# An antibody Fv against the sheet and helix of RaiA

A tryptophan lies exposed on a β-strand of the ribosome-associated translation inhibitor RaiA, a broad aromatic ring on a surface rich in glutamates and arginines. This surface is the target of an antibody Fv. All structures and binding effects described here, however plausible, are computed predictions rather than measurements.

Target sequence: MQINLKTTNIQITPQTRDYAERKVNSLEKFILGMDESVQAWVELEKTTNHHQKGDIYRAEIQIRIPHYNRGARAEATHESLNEAIDDAHDEMKIELEKIKDKKISLARRGARLFKKFIPFLK

Starting Fv: VH: EVQLVQSGAEVKKPGSSVKVSCKASGGTISNAEISWVRQAPGQGLEWMGGITPILGRINYAQKFQGRVTITADESTSTAYMELSSLRSEDTAVYYCARQRTQGNREVSWGQGTLVTVSS VL: NFMLTQPHSVSESPGKTVTISCTRSSGRIEAHSVYWYQQRPGSAPTTVIYRGSNRPSGVPDRFSGSIDSSSNSASLTISGLKTEDEADYYCQSSTRSGDYQVFGGGTKLTVL

Here is the predicted structure of the unmutated complex.
Amino acid sequence: MQINLKTTNIQITPQTRDYAERKVNSLEKFILGMDESVQAWVELEKTTNHHQKGDIYRAEIQIRIPHYNRGARAEATHESLNEAIDDAHDEMKIELEKIKDKKISLARRGARLFKKFIPFLK
Amino acid sequence: EVQLVQSGAEVKKPGSSVKVSCKASGGTISNAEISWVRQAPGQGLEWMGGITPILGRINYAQKFQGRVTITADESTSTAYMELSSLRSEDTAVYYCARQRTQGNREVSWGQGTLVTVSS
Amino acid sequence: NFMLTQPHSVSESPGKTVTISCTRSSGRIEAHSVYWYQQRPGSAPTTVIYRGSNRPSGVPDRFSGSIDSSSNSASLTISGLKTEDEADYYCQSSTRSGDYQVFGGGTKLTVL
């Protein structure tokens, strides 16, 4: 998966970058027909300095799947950046499973219809 | 600075459709989410839906599902919202709003488009 | 499916401080981005806070946003109130996927 990672209001270590990229790459198994056209955008952010419990971190994952003609977005926040990454990953897994279920359902419906009424899957 | 310019005011009859445009200048809509928000006279802001062209992602509020169509033309940096089967309750100012998908997430607003539905 | 609840109106004198609350009915407020918009009469909304506490350029630092996990709410605080701050204020938030977005009912701020 091609990953575009951006940081906002935070400096991250190479270890943290590697962790985020491994977590996002682990989402590949939830994508039917996974290929190199699939792109991900990851944003890691330190949101504010005015929290009663210290810093709050945000992780956001956005995935474009060209052969689905669809994409997904998930975000999460946590007092720990790695936990925010974990939570965003888990939310994205849910979103990818929803897209996969719709794609399977559309394919079954398409098999019942004339091809001229089902222009998806080109 | 990205500026959003919407199409002009419209007067429509019940049962007809309206299509409002939202052109971005000084930026693109490809890496942005364009949201549509309406405001009936004396009322609050109501989210109708949005489009994120780079993801091929469109979402509609349940209330408008089946009546609203949101599209984008990336080549002209223009988003569109079409509302069908108009009723008098659809009289409102319709706004577009733009936010980048990454980085600076400031939200820019269009000037609004008054749509009046009357017989 | 969730709602955002704001007070219908608040008022305060010039130079004072006002806080407008925004309470989320389900799901955790801190798990979602919160936005604040100002709308003066007859005008389009403008953004005063995005993603919890960030100010757009040109918005004075007397506008601040915060999150309170214990009350499941966000707050907009306006210090050093000016008569030009008299407006309607809306909070906005979404689901974690962004597939459903909600505005609060709005708060009319009167500066006396």
């Amino acid at each position: 998966m091609q990953i575009n990672l951006k940081t906002t209001n935070i400096q991250i270590t190479p270890q943290t970058r590697d962790y985020a990229e491994r977590k996002v790459n682990s989402l590949e198994k939830f994508i039917l027909g996974m290929d190199e056209s699939v792109q991900a955008w990851v944003e890691l952010e330190k949101t504010t300095n005015h929290h009663q419990k210290g810093d709050i971190y945000r992780a956001e994952i956005q995935i474009r799947i060209p052969h689905y003609n669809r994409g997904a977005r998930a975000e999460a926040t946590h007092e720990s950046l790695n936990e925010a990454i974990d939570d965003a990953h888990d939310e994205m897994k849910i979103e990818l499973e929803k897209i996969k279920d719709k794609k399977i359902s559309l394919a079954r419906r398409g098999a019942r219809l004339f091809k001229k009424f089902i222009p998806f899957l080109k | 600075e990205v500026q959003l310019v919407q199409s002009g005011a419209e007067v429509k009859k019940p049962g007809s459709s309206v299509k409002v445009s939202c052109k971005a200048s000084g930026g693109t809509i490809s890496n942005a989410e364009i949201s549509w928000v309406r405001q009936a006279p004396g009322q609050g802001l109501e989210w109708m839906g949005g489009i994120t062209p780079i993801l091929g992602r469109i979402n509609y509020a349940q209330k408008f599902q089946g009546r609203v169509t949101i599209t984008a033309d990336e080549s002209t940096s223009t988003a569109y919202m079409e509302l069908s089967s108009l009723r008098s309750e659809d009289t409102a100012v319709y706004y577009c709003a733009r936010q980048r998908t990454q980085g600076n997430r400031e939200v820019s607003w269009g000037q609004g488009t008054l749509v009046t539905v009357s017989s | 499916n969730f709602m955002l609840t704001q007070p219908h109106s608040v008022s305060e004198s010039p130079g004072k401080t006002v806080t407008i609350s925004c309470t989320r009915s389900s799901g955790r407020i801190e798990a979602h981005s919160v936005y604040w918009y100002q709308q003066r009469p007859g005008s389009a909304p403008t953004t005063v806070i995005y993603r919890g506490s960030n100010r757009p350029s040109g918005v004075p630092d007397r506008f601040s946003g915060s999150i309170d996990s214990s009350s499941n709410s966000a707050s907009l605080t306006i210090s050093g109130l000016k008569t030009e701050d008299e407006a309607d204020y809306y909070c906005q938030s979404s689901t974690r996927s962004g597939d459903y977005q909600v505005f609060g009912g709005g708060t009319k701020l009167t500066v006396l």

HC and LC mark the binder's heavy and light chains, and residues without a prefix belong to RaiA. Numbering is sequential along each chain. Each candidate is made from, and compared with, the best design so far.

## CDR-H2 and CDR-L1

HC R57G is predicted to impair binding severely. The arginine only grazes G71, A72 and R73, and glycine brushes N69, R70 and G71, while LC R51 gains a salt bridge to E43. These contacts do not explain so large a loss; perhaps glycine makes CDR-H2 too flexible.

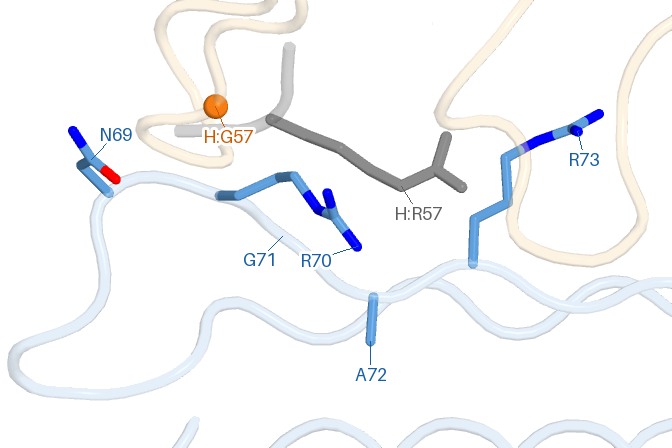
HC R57G beside target residues N69 to R73, with the old side chain gray, the new one orange and the target's residues blue. Dashes in these pictures mark polar contacts in a single prediction; some don't hold up in repeat predictions, and the text doesn't count them.

LC E30I, in CDR-L1, is predicted to improve binding and is carried forward. The backbone hydrogen bond to T77 stays, and isoleucine adds packing against H51, I56 and E79. Nearby, LC I67 meets I56 and LC N54 hydrogen-bonds to E45. A nonpolar side chain probably suits I56 better, and it removes a negative charge near E79.

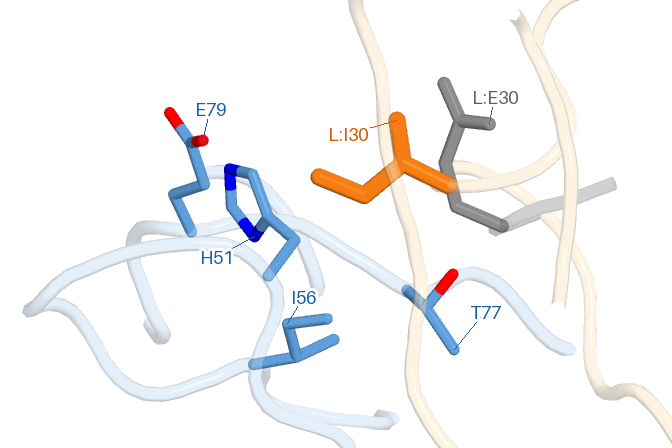
LC E30I with target H51, I56, T77 and E79.

Next door, LC A31E is predicted to be harmless, with no gain to justify keeping it. Glutamate adds a main-chain hydrogen bond with T77 but brings its charge close to D87, and the two effects may cancel.

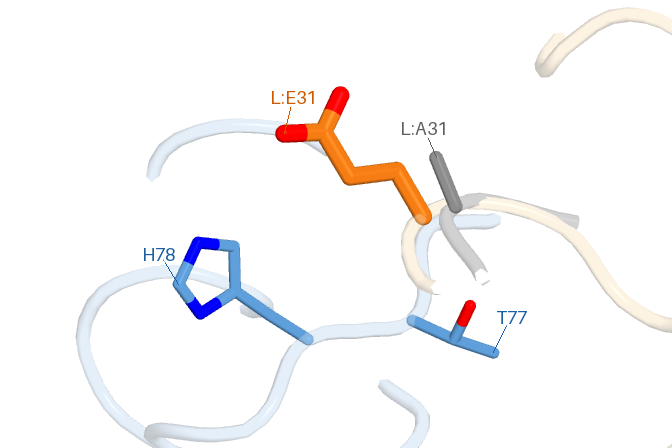
LC A31E beside target T77 and H78.

HC R57Y leaves predicted binding about the same and is not kept. Arginine here rests against G71 and A72; tyrosine lies against A72 and R73, while HC I54 and HC L55 gain contact with W41. Taken with the glycine result, this suggests that a substantial side chain matters more than its charge.

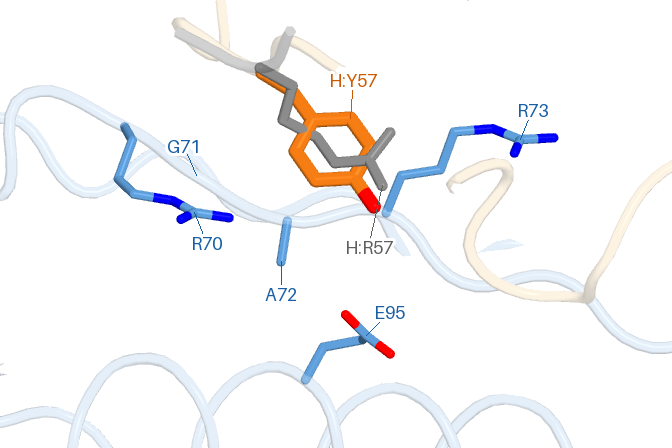
HC R57Y with target R70 to R73 and E95.

## CDR-L2, CDR-L3 and the acidic helix

LC S97G is predicted to be harmful. Serine's contact with E95 on the helix gives way to a backbone hydrogen bond to E91. LC R96 gains a salt bridge to E91 but loses its main-chain pairing with E75, and CDR-H2 loses contacts with R64. Glycine may let CDR-L3 settle differently, at a cost across the interface.

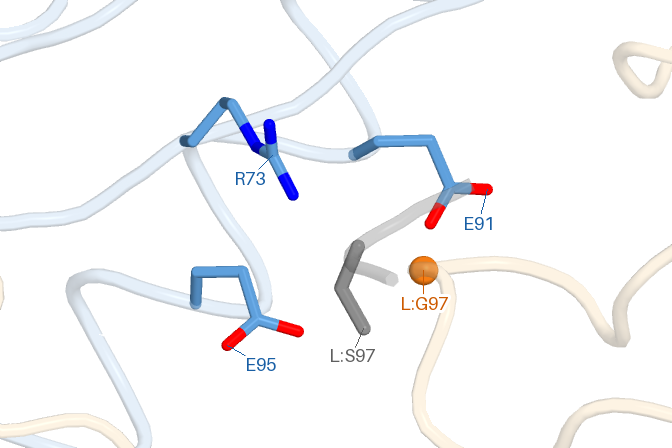
LC S97G near target R73, E91 and E95.

Together, LC R51K/R96E are predicted to impair binding. In CDR-L2, lysine retains arginine's salt bridge to E45 and its contact with R58, but not the bridge to E43. In CDR-L3, arginine pairs with the E75 backbone, lies along A76 and E91, and bridges to D87; glutamate merely skims E91. Repulsion from the acidic helix is plausible, though neither substitution is tested alone.

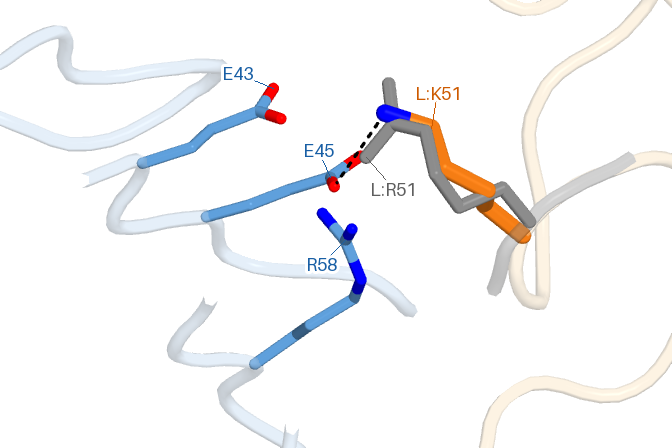
LC R51K with target E43, E45 and R58.

## Across the β-sheet

HC T101S, in CDR-H3, is predicted to be neutral, and threonine stays. Both residues make a backbone hydrogen bond to Q62, so the methyl group appears to contribute little.

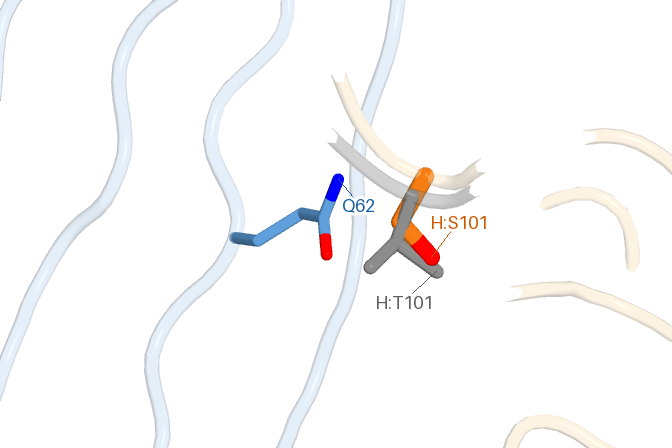
HC T101S beside target Q62.

With HC I54E, predicted binding hardly moves, and isoleucine is retained. The backbone hydrogen bond to R64 persists, but the new carboxylate forms no salt bridge with it. Having an opposite charge nearby does not guarantee an ion pair.

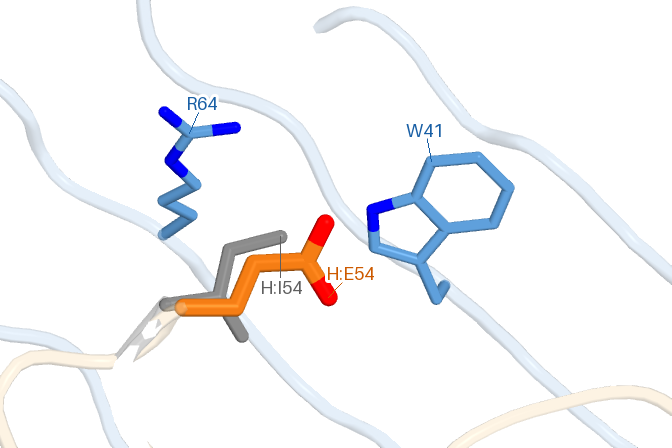
HC I54E with target W41 and R64.

LC S33P is predicted to impair binding. Serine in CDR-L1 hydrogen-bonds to E75, whereas proline, which has no donor, can only lean against it. The lost bond is a likely cause, although LC S53 also loses contact with T48 and HC R105 comes close to the like-charged R73.

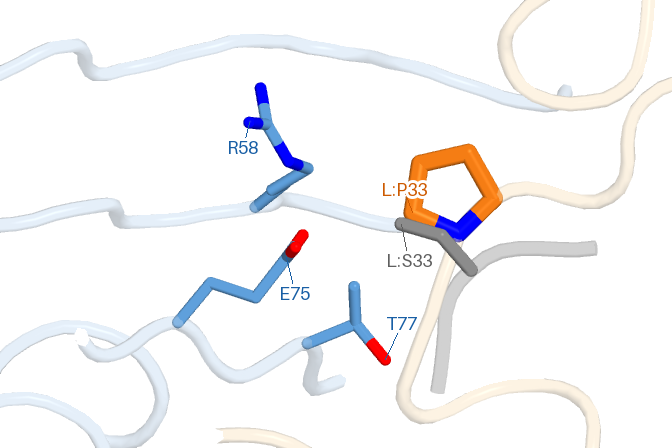
LC S33P among target R58, E75 and T77.

## The CDR3 loops at W41 and K98

HC Q102F is predicted to make little difference and is set aside. Glutamine in CDR-H3 rests on W41, and phenylalanine reaches K6 as well. That modest addition may be offset by LC S53 losing its packing against T48.

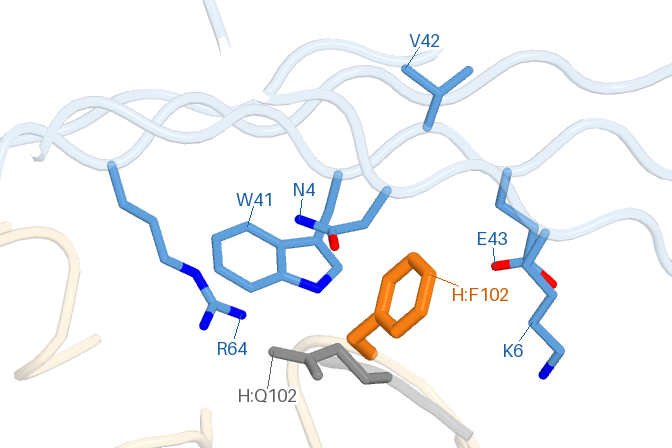
HC Q102F with target K6, W41, V42 and E43.

The prediction for LC D99S is that it is harmless, and the best design so far is unchanged. Aspartate only brushes K98, and serine makes no lasting contact, so there seems little to lose at this edge of CDR-L3.

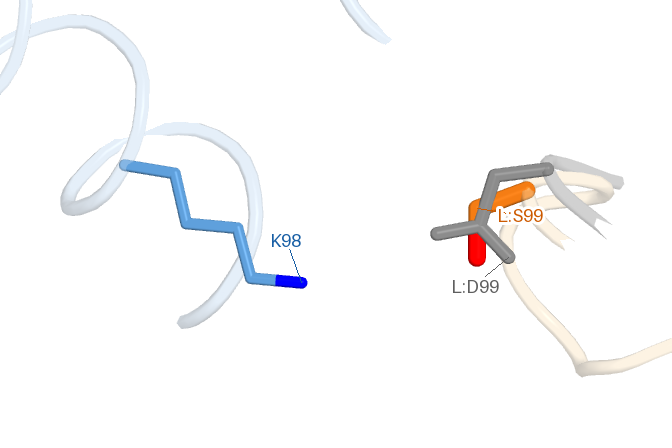
LC D99S near target K98.

HC Q102W is predicted to be helpful and joins LC E30I in the best design so far. Where glutamine meets only W41, the indole spreads over K6, W41 and V42. Its broad face probably covers enough of the sheet to outweigh the contacts lost between CDR-H2 and R64 and between LC S53 and T48.

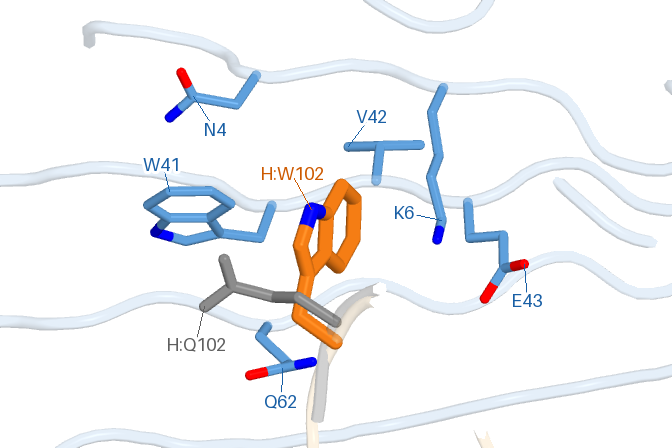
HC Q102W with target K6, W41, V42 and Q62.

Changing that residue again, HC W102K, is predicted to impair binding. Lysine keeps W41 but gives up K6 and V42. A thin, flexible chain cannot cover what the indole does, and its positive charge may be unwelcome near K6.

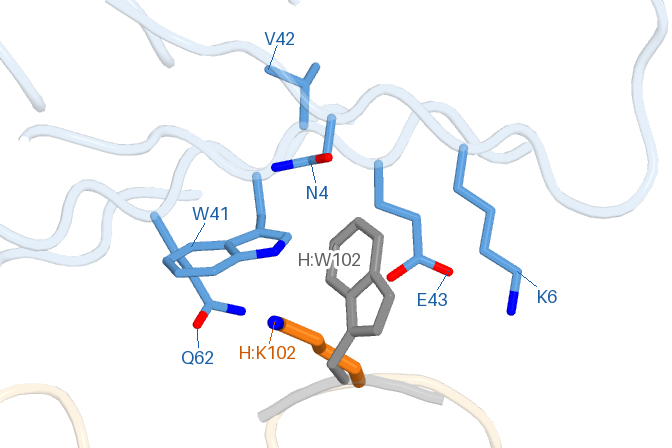
HC W102K with target N4, K6, W41 and V42.

## The light chain around R58 and T77

LC R28Y/R51K is predicted to be very harmful. Neither residue at LC position 28 holds a contact with RaiA. At LC position 51, arginine bridges to E45 and lies against R58, while lysine scarcely reaches E43. The Fv shifts on the target, and LC I30 loses I56, T77 and E79. Both candidates containing this lysine fare worse, which hints that the flat guanidinium group matters, but each carries a second substitution.

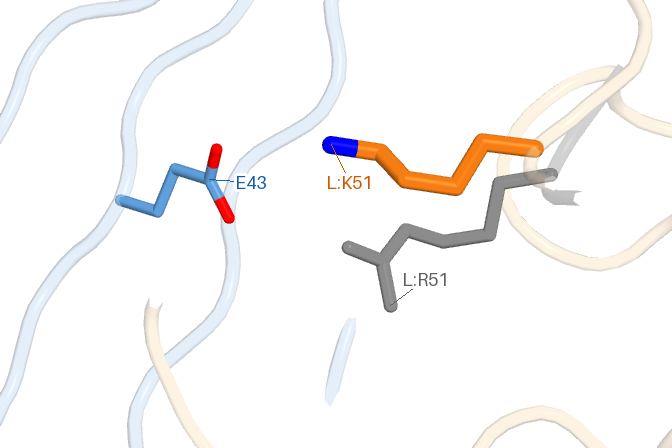
LC R51K near target E43, with the old binder laid onto the new pose.

For LC H32N, the prediction is severely impaired binding. Histidine makes a backbone hydrogen bond to T77; with asparagine, the Fv cannot be placed reliably, so there are no new contacts to interpret. The ring may help shape CDR-L1, but that is conjecture.

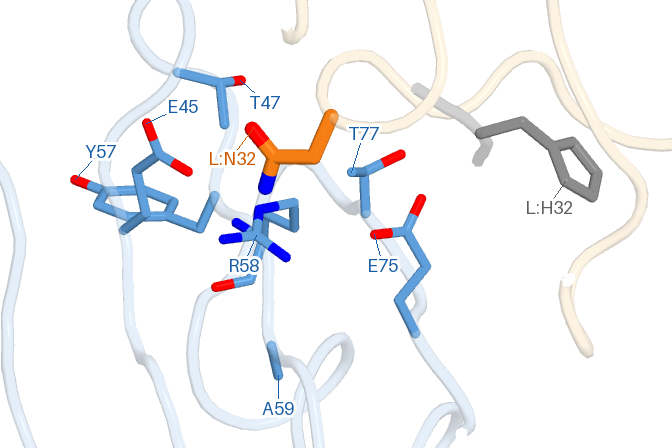
LC H32N laid onto the earlier design's pose, with target E45, R58, E75 and T77.

## The helix and the flanking loops

LC S53Q/R96F is predicted to improve binding, and both substitutions are kept. Glutamine trades serine's hydrogen bonds to the T47 backbone for packing against T48. Phenylalanine gives up the D87 salt bridge but preserves the main-chain pairing with E75 and the contacts with A76 and E91, while LC S97 gains contact with E91. Since the earlier glutamate loses most of these, packing may matter more than positive charge at LC position 96. The gain cannot be assigned to either substitution alone.

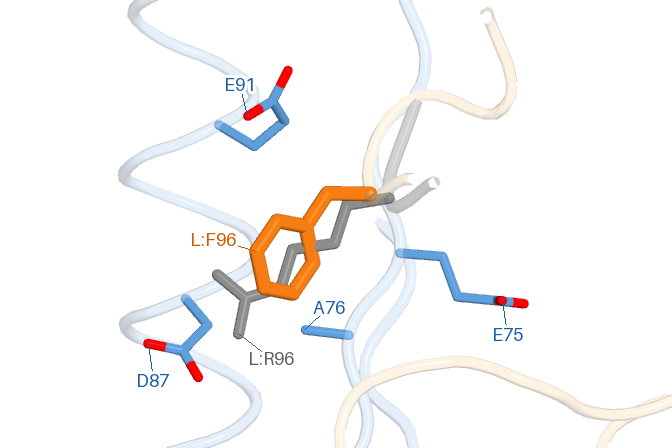
LC R96F with target E75, A76, D87 and E91.

HC G56N/LC S97D is predicted to impair binding greatly. In CDR-H2, glycine only skirts N69 and R70, and asparagine adds a hydrogen bond to the N69 backbone. In CDR-L3, aspartate keeps serine's packing against E95, loses that against E91, and puts a negative charge near both. Repulsion is a likely explanation, though replacing a loop glycine could also strain CDR-H2.

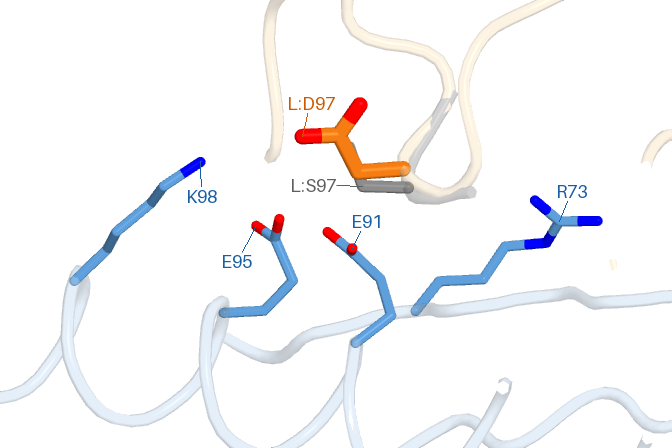
LC S97D with target R73, E91, E95 and K98.

## The whole interface

The best design overall carries HC Q102W and LC E30I/S53Q/R96F. It is predicted to bind far better than the starting Fv, and its interface is modelled with confidence.

Final Fv: VH: EVQLVQSGAEVKKPGSSVKVSCKASGGTISNAEISWVRQAPGQGLEWMGGITPILGRINYAQKFQGRVTITADESTSTAYMELSSLRSEDTAVYYCARQRTWGNREVSWGQGTLVTVSS VL: NFMLTQPHSVSESPGKTVTISCTRSSGRIIAHSVYWYQQRPGSAPTTVIYRGQNRPSGVPDRFSGSIDSSSNSASLTISGLKTEDEADYYCQSSTFSGDYQVFGGGTKLTVL

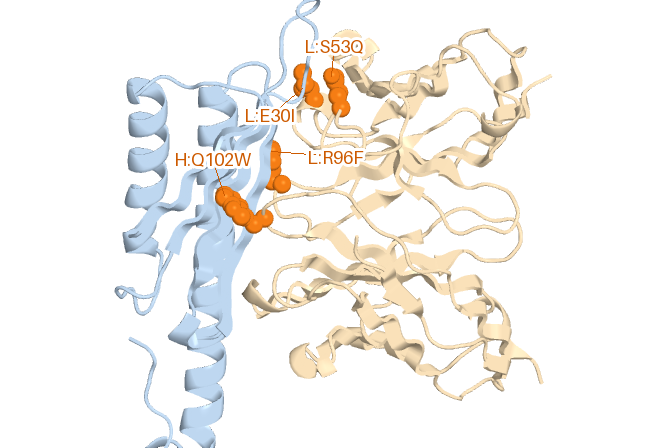
The final complex, with RaiA pale blue, the Fv pale orange and the side chains that differ from the start as orange spheres.

Although this surface is highly charged, the predictions favor well-placed nonpolar packing: a large indole at HC position 102 over K6, W41 and V42, and an aliphatic side chain at LC position 30 against I56. Phenylalanine at LC position 96, against A76 and E91, is favored in combination with glutamine at LC position 53.

Backbone hydrogen bonds hold the modelled loops in register, linking CDR-L1 to T77, LC F96 to E75, HC L55 to G71 and HC T101 to Q62. HC R105 and LC R51 supply arginines for the sheet's glutamates. The predictions also favor keeping histidine at LC position 32, a hydrogen-bond donor at LC position 33, a small neutral serine at LC position 97 and bulk at HC position 57. They disfavor glycine at those last two positions, proline facing E75, lysine in place of the indole and, less certainly, new acidic side chains facing D87, E91 and E95.